# Editing a minibinder against a Roseivirga LytTR-type domain

The target was an HTH LytTR-type domain-containing protein from Roseivirga.

Target sequence: MRKENNILIPTTKGVQLEKIKNILCVCAEGSYSELILTSGAKHMISKNLSNLTSLLPDQTFFRIHSSVIINISHIVEIIENEVVMTNDFHFPIAQRRKKEFLEFLKRNSLAL

Starting binder: SQVYPKNPEERLQYYKRMYKDKYKEYKEQLEKAEKEKKEEGSVSEELKKRIQELKEDLADYERLIKRLQ

All structures and changes in binding described here were predicted by computation, and none was measured.

## 1. E9G, R63E and L64E

Carrying E9G, R63E and L64E, the binder was predicted to interact more strongly than the starting design. Position 9, in helix 1, made no steady contact in either form. In helix 2, R63 had hydrogen-bonded to target Q95, whereas E63 lay against it and bonded to its backbone. E64 kept the leucine's contact with target P92 but put a negative charge near target E82, normally a liability. The pose also shifted, so no single edit could be credited. This variant became the baseline.

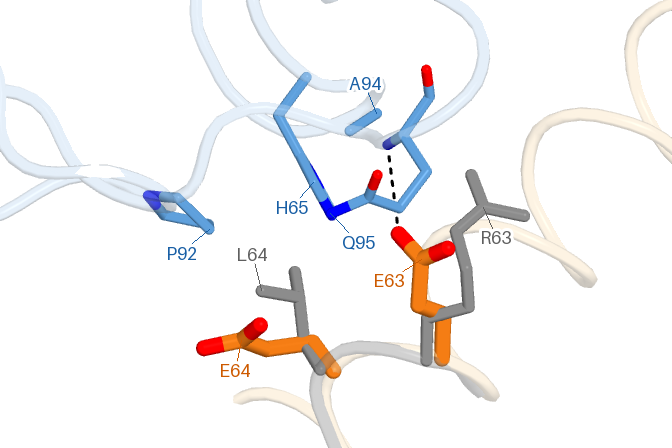
R63E and L64E near target H65, P92, A94 and Q95, with the old binder laid onto the new pose, old side chains gray, new ones orange and target residues blue. The close-ups each come from a single predicted structure, whose polar contacts are dashed; the discussion ignores those that don't recur across predictions.

## 2. Y15P and D57N

With Y15P and D57N present, the predicted hold on the target loosened sharply, and no reliable pose emerged. Y15 had rested against target H65, S67 and P92 and hydrogen-bonded to S67, while D57 had bonded to target S66. Proline may have disrupted helix 1, and asparagine removed a negative charge near target arginines. Either could have been responsible, and neither was kept.

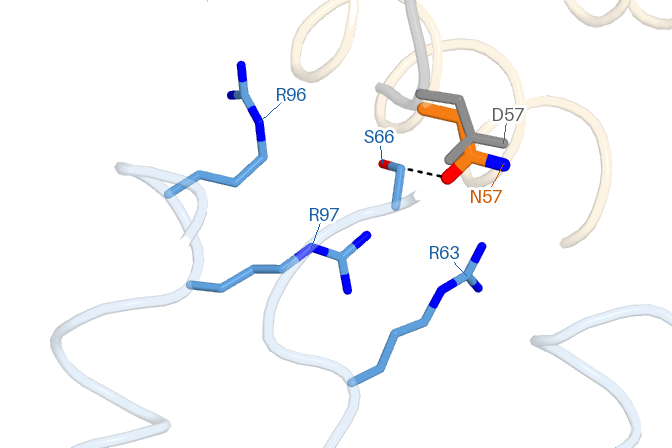
D57N beside target R63, S66, R96 and R97.

## 3. R67E

When R67E was made, predicted binding was poorer. R67, near the end of helix 2, had formed a salt bridge with target E82, but glutamate found no steady partner. The reversal probably cost that attraction and added negative charge where binder E64 already faced E82. The baseline retained R67.

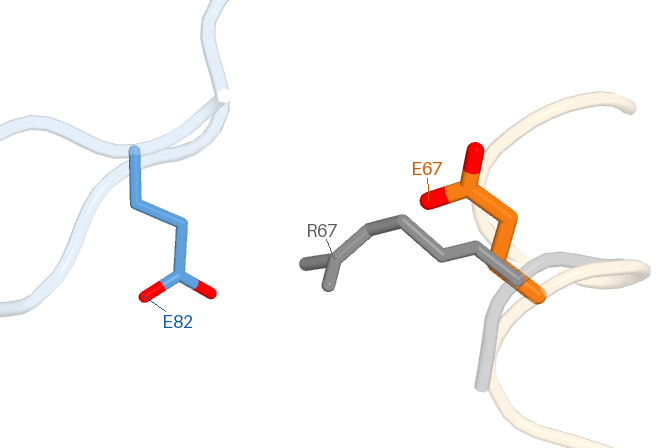
R67E beside target E82.

## 4. R50E and R67M

Carrying R50E and R67M, the binder formed a far weaker predicted interaction and could not be placed with confidence. Methionine, being uncharged, could not replace the salt bridge from R67 to target E82. R50, in helix 2, had only grazed target N48, but its charge was reversed. The two effects could not be separated, and both edits were dropped.

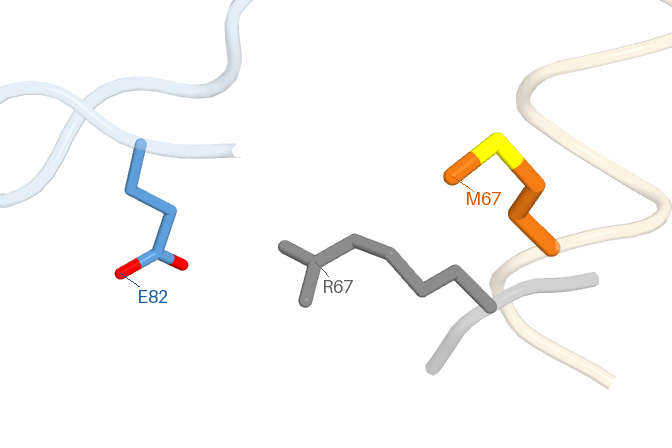
R67M beside target E82, with the variant laid onto the earlier pose.

## 5. Y4P, Q29N and E64I

Once Y4P, Q29N and E64I were introduced, the modelled hold loosened greatly, leaving no dependable pose. Y4, in the N-terminal loop, had lain along target strand residues F89, H90 and F91 and bonded to the H90 backbone. Proline removed that aromatic surface, while isoleucine put a branched, nonpolar group near target E82 and P92. Binder Q29 had made no steady contact. The cause remained open, and the baseline stood.

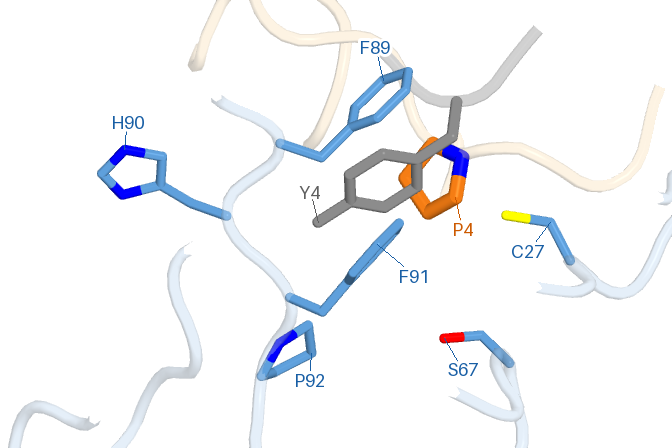
Y4P near target F89, H90 and F91, with the variant laid onto the earlier pose.

## 6. E53I, D57E and E64K

With E53I, D57E and E64K, binding was expected to be far poorer, and the model found no convincing placement. All three lay in helix 2, where E53 had brushed target S50 and D57 had bonded to target S66. The longer E57 may have fitted that site badly. K64 might have been expected to attract target E82, but any such benefit did not rescue the combination, which was discarded.

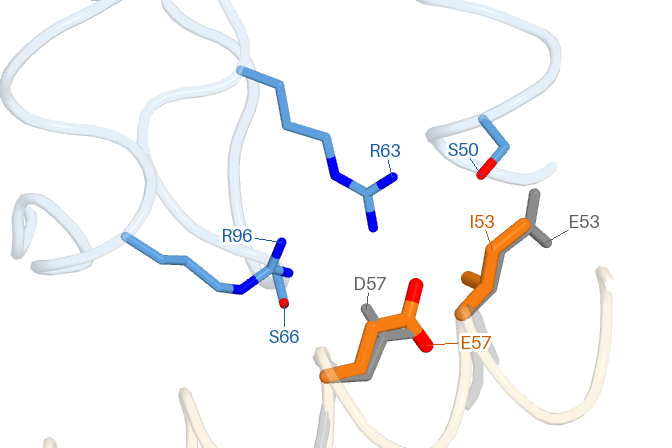
E53I and D57E near target S50, R63, S66 and R96, with the variant laid onto the earlier pose.

## 7. K6L

Carrying K6L, the binder roughly matched the baseline in predicted strength. Leucine preserved this loop position's contact with target F89 but lost the lysine's hydrogen bond to the target N87 backbone. That bond therefore appeared dispensable, as exposed hydrogen bonds often are when water can substitute. K6 was retained.

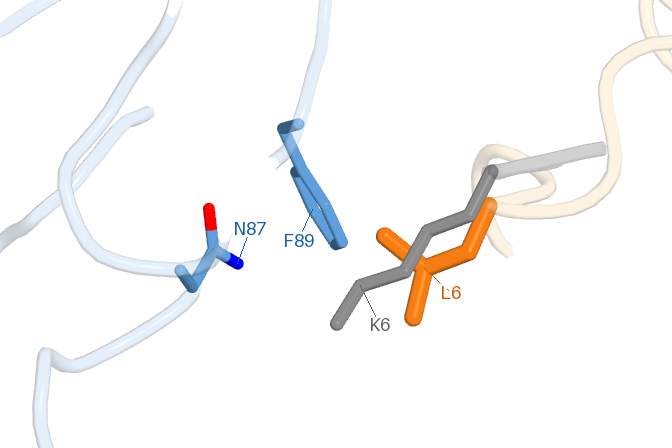
K6L beside target N87 and F89.

## 8. Y4E and R50K

With Y4E and R50K in place, the predicted hold stayed about the same. E4 touched only target F91, giving up the tyrosine's contacts with F89 and H90. K50 lost the slight contact with target N48 but kept a positive charge. Binder Y14 meanwhile settled against target S67, perhaps compensating. Neither edit was adopted.

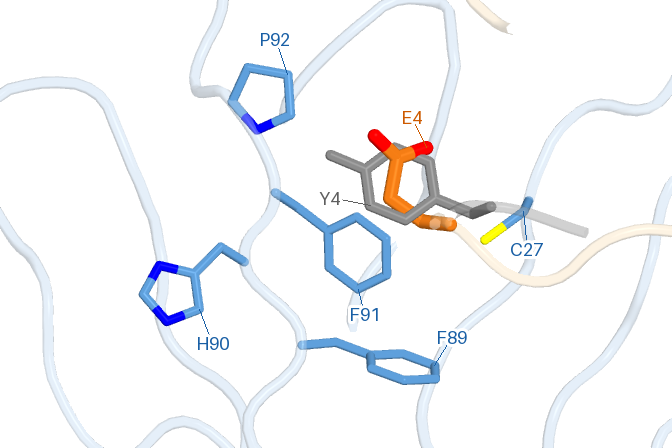
Y4E near target F89, H90 and F91.

## 9. R17G

When R17G was made, predicted binding was comparable. R17, in helix 1, had made only marginal contact with target E29, and glycine made no steady contact. Removing the entire side chain had little effect, suggesting that it contributed little. The baseline was unchanged.

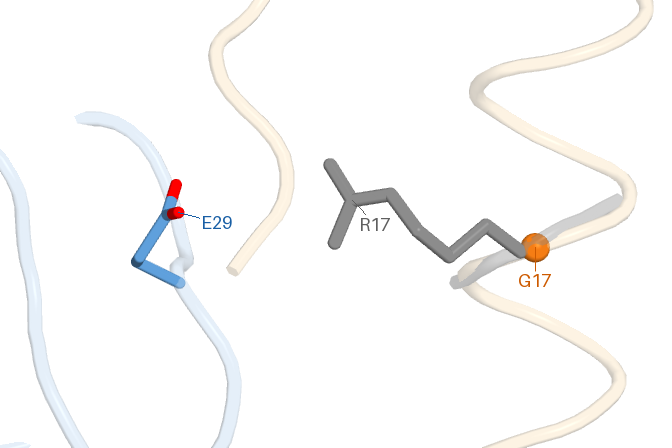
R17G near target E29.

## 10. Y4P, K48E and E63R

Carrying Y4P, K48E and E63R, the binder formed a predicted interaction on a par with the baseline. P4 touched only target F91, but neighboring binder V3 moved onto F89 and F91, possibly standing in for the tyrosine. Position 48 remained out of steady contact, and the restored R63 still hydrogen-bonded to target Q95. Proline at position 4 was thus tolerable here, casting suspicion on the other edits of variant 5. Nothing was carried forward.

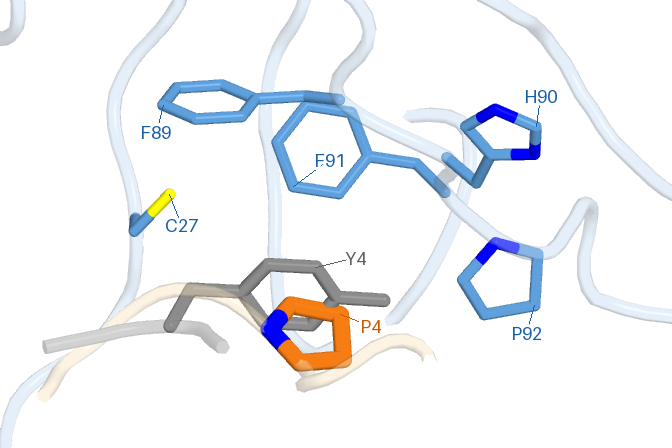
Y4P beside target F89, H90 and F91.

## 11. Y4F, R17L and E56D

With Y4F, R17L and E56D present, the modelled hold loosened. F4 contacted target C27, F89 and F91 but lacked the tyrosine's bond to the H90 backbone. L17 made no steady contact, and the shorter D56, in helix 2, preserved the salt bridge to target R96. Since earlier variants had lost the H90 bond without penalty, the contacts offered no clear explanation. The edits were dropped.

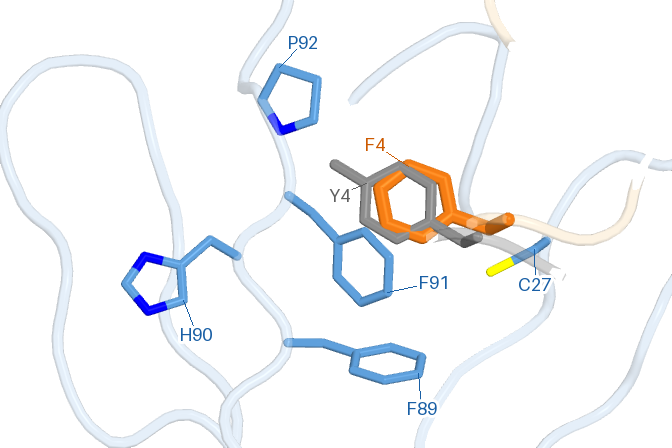
Y4F among target C27, F89, H90 and F91.

## 12. Y15W

When Y15W was made, predicted binding was poorer. Tryptophan still lay against target H65, S67 and P92 but did not hydrogen-bond to S67. That bond had also vanished harmlessly in variants 8 and 10, so bulk was the likelier problem. Consistent with crowding, binder Y61 lost its contact with S67, and binder D60 lost a bond to H65. The baseline kept Y15.

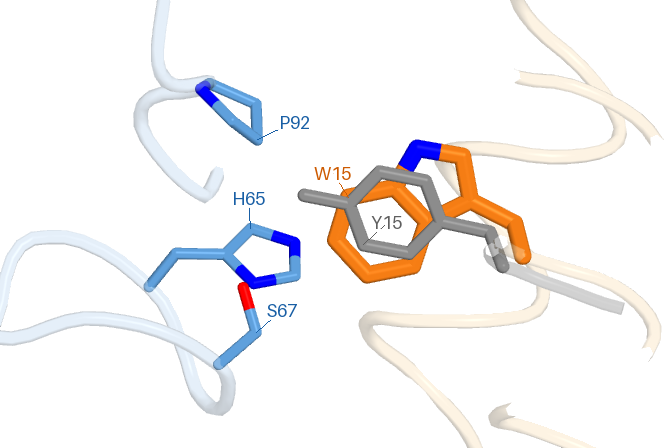
Y15W against target H65, S67 and P92.

## 13. S1P, Y4V and E64P

Carrying S1P, Y4V and E64P, the binder was predicted to interact far more weakly, with no trustworthy pose. S1 had touched target E29, and valine offered less surface than Y4 to target F89 and F91. Position 4 had already tolerated large changes, however. Proline at 64, which could distort helix 2 opposite target P92, was a plausible but unproven cause. The variant was set aside.

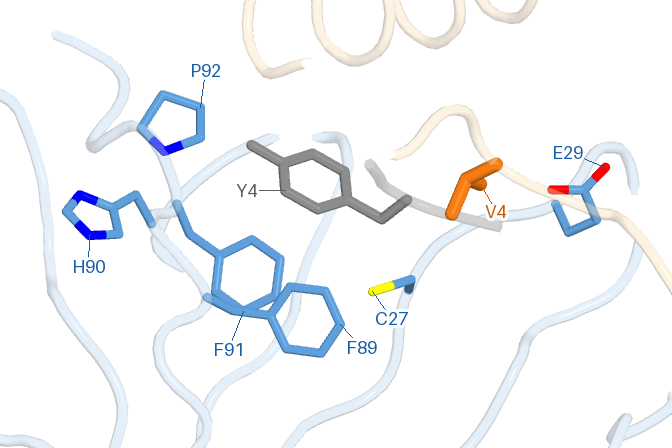
Y4V near target F89, H90 and F91, with the variant laid onto the earlier pose.

## 14. Y15H and R17Y

With Y15H and R17Y in place, the predicted hold tightened. The smaller H15 only skimmed target H65, S67 and P92, and Y17 made no steady contact. The new contacts arose elsewhere: binder Y4 reached target C27 and S67, and binder Y14 also met S67. A smaller ring at 15 may have let its neighbors settle closer, in keeping with the tryptophan result. This variant became the baseline.

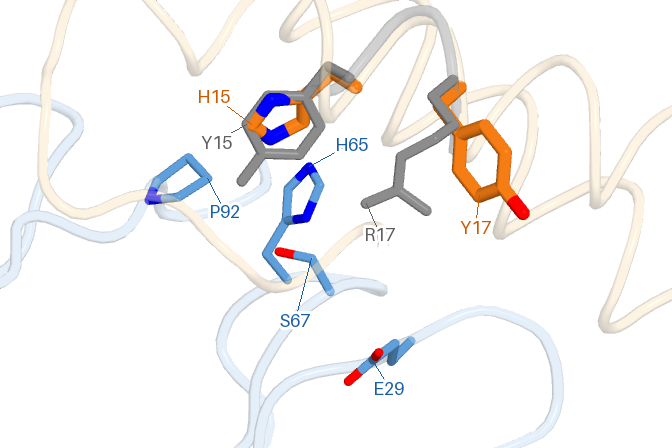
Y15H and R17Y near target E29, H65, S67 and P92.

## 15. Y17R

When Y17R was made, predicted binding was comparable. The restored arginine formed a salt bridge with target E29, yet brought no clear benefit. Because this variant retained H15 without Y17, it pointed to Y15H as the main source of the preceding gain. The baseline kept both H15 and Y17.

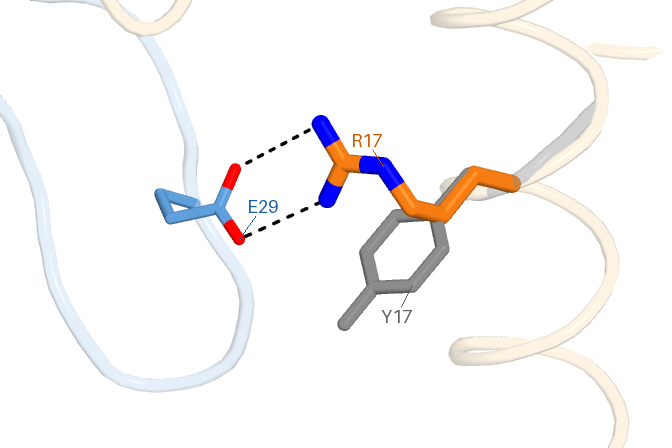
Y17R beside target E29.

## 16. P5S

Carrying P5S, the binder formed a stronger predicted interaction than the baseline. P5 had only grazed target F89, and serine had no steady partner. Nearby, however, binder V3 moved against target C27 and F91, and Y4 gained a hydrogen bond to target E34, although a few other loop contacts were lost. Removing proline's backbone constraint probably let the loop fit the target strands better. This variant became the baseline.

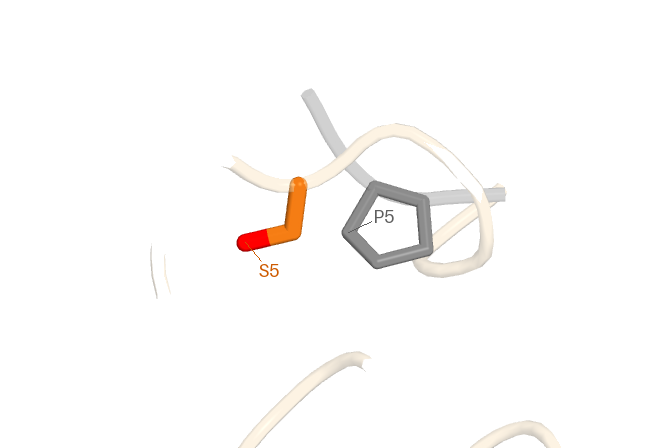
P5S, with no target residue near enough to be drawn.

## 17. R50Q

With R50Q present, the predicted hold loosened drastically, and the pose became uncertain. R50 had made only a glancing contact with target N48, too little to explain the loss. Lysine had been tolerated here, whereas the glutamate-containing variant had also lost its pose. Positive charge therefore seemed to matter, perhaps through longer-range attraction or stabilization of the binder itself. R50 was retained.

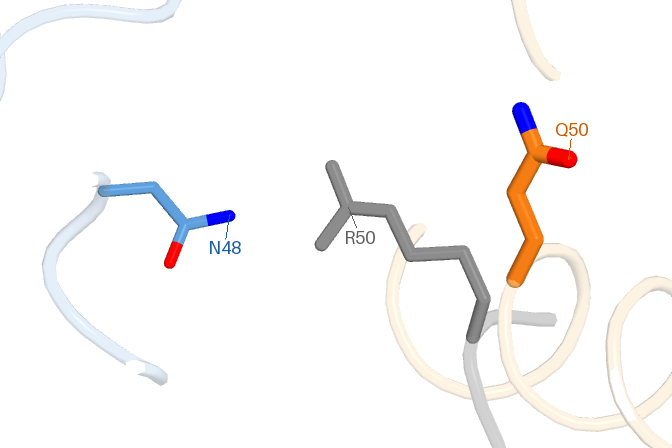
R50Q near target N48.

## 18. Y4E and E53D

When Y4E and E53D were made, predicted binding was poorer. Y4 had by then nestled among target C27, I36, K42, F89 and F91 while bonding to E34. E4 gained a salt bridge to K42, but lost C27 and placed like charge beside E34. The shorter D53 lost the hydrogen bond to target S50. Either edit could have contributed, though the rearranged loop may explain why Y4E had been tolerated earlier. Neither was kept.

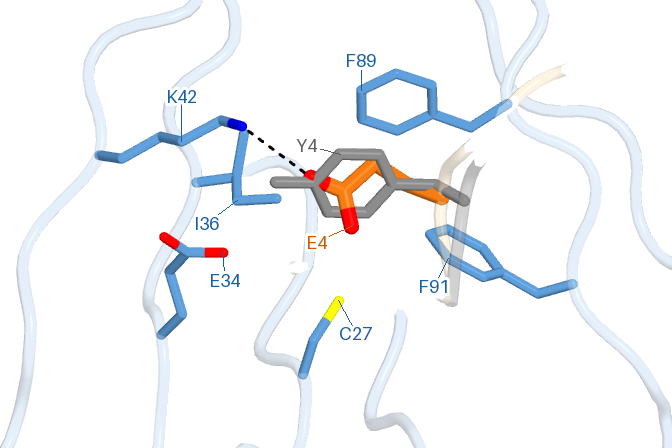
Y4E among target C27, E34, I36, K42, F89 and F91.

## The resulting design

Variant 16 was the best overall, carrying P5S, E9G, Y15H, R17Y, R63E and L64E. Its predicted binding was far better than that of the starting design, and its interface was modelled with confidence.

Final binder: SQVYSKNPGERLQYHKYMYKDKYKEYKEQLEKAEKEKKEEGSVSEELKKRIQELKEDLADYEEEIKRLQ

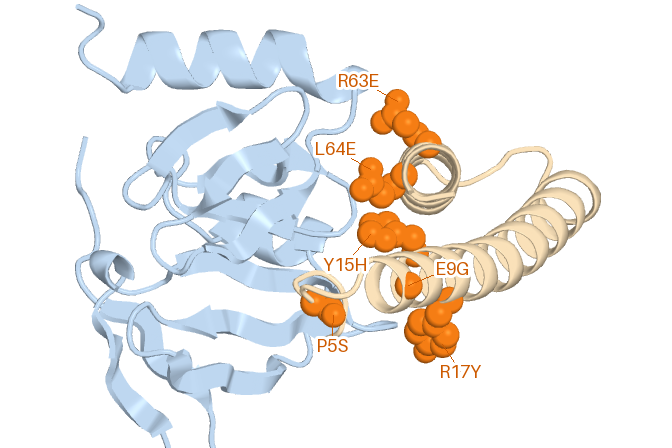
The final complex, with the target pale blue, the binder pale orange and the side chains changed from the start as orange spheres.

## What the predictions favored

Helix 2 of the binder carried much of the modelled interface. Acidic E56, D57 and D60 paired with target R63, R96 and R97, while binder Y61 lay against target H65, S66 and S67. D60 and Y61 were never edited, so their importance was inferred from contacts alone. The predictions favored arginine at binder position 67, opposite target E82, and a positive side chain at 50 despite its scant contact.

The N-terminal loop supplied a second patch, with binder V3 against target C27 and F91, and Y4 spanning those residues, I36 and F89 while bonding to E34. Serine was favored over proline at 5. In helix 1, Y14 contacted target A28 and S67, and position 15 favored a compact histidine over larger rings. Binder positions 6 and 17 appeared permissive.

The predictions argued against tryptophan at binder position 15, glutamate at 67 and loss of positive charge at 50. On evidence from combined edits only, they also discouraged proline within the helices, replacement of D57 or E64, and an acid at position 4 once the loop faced target E34.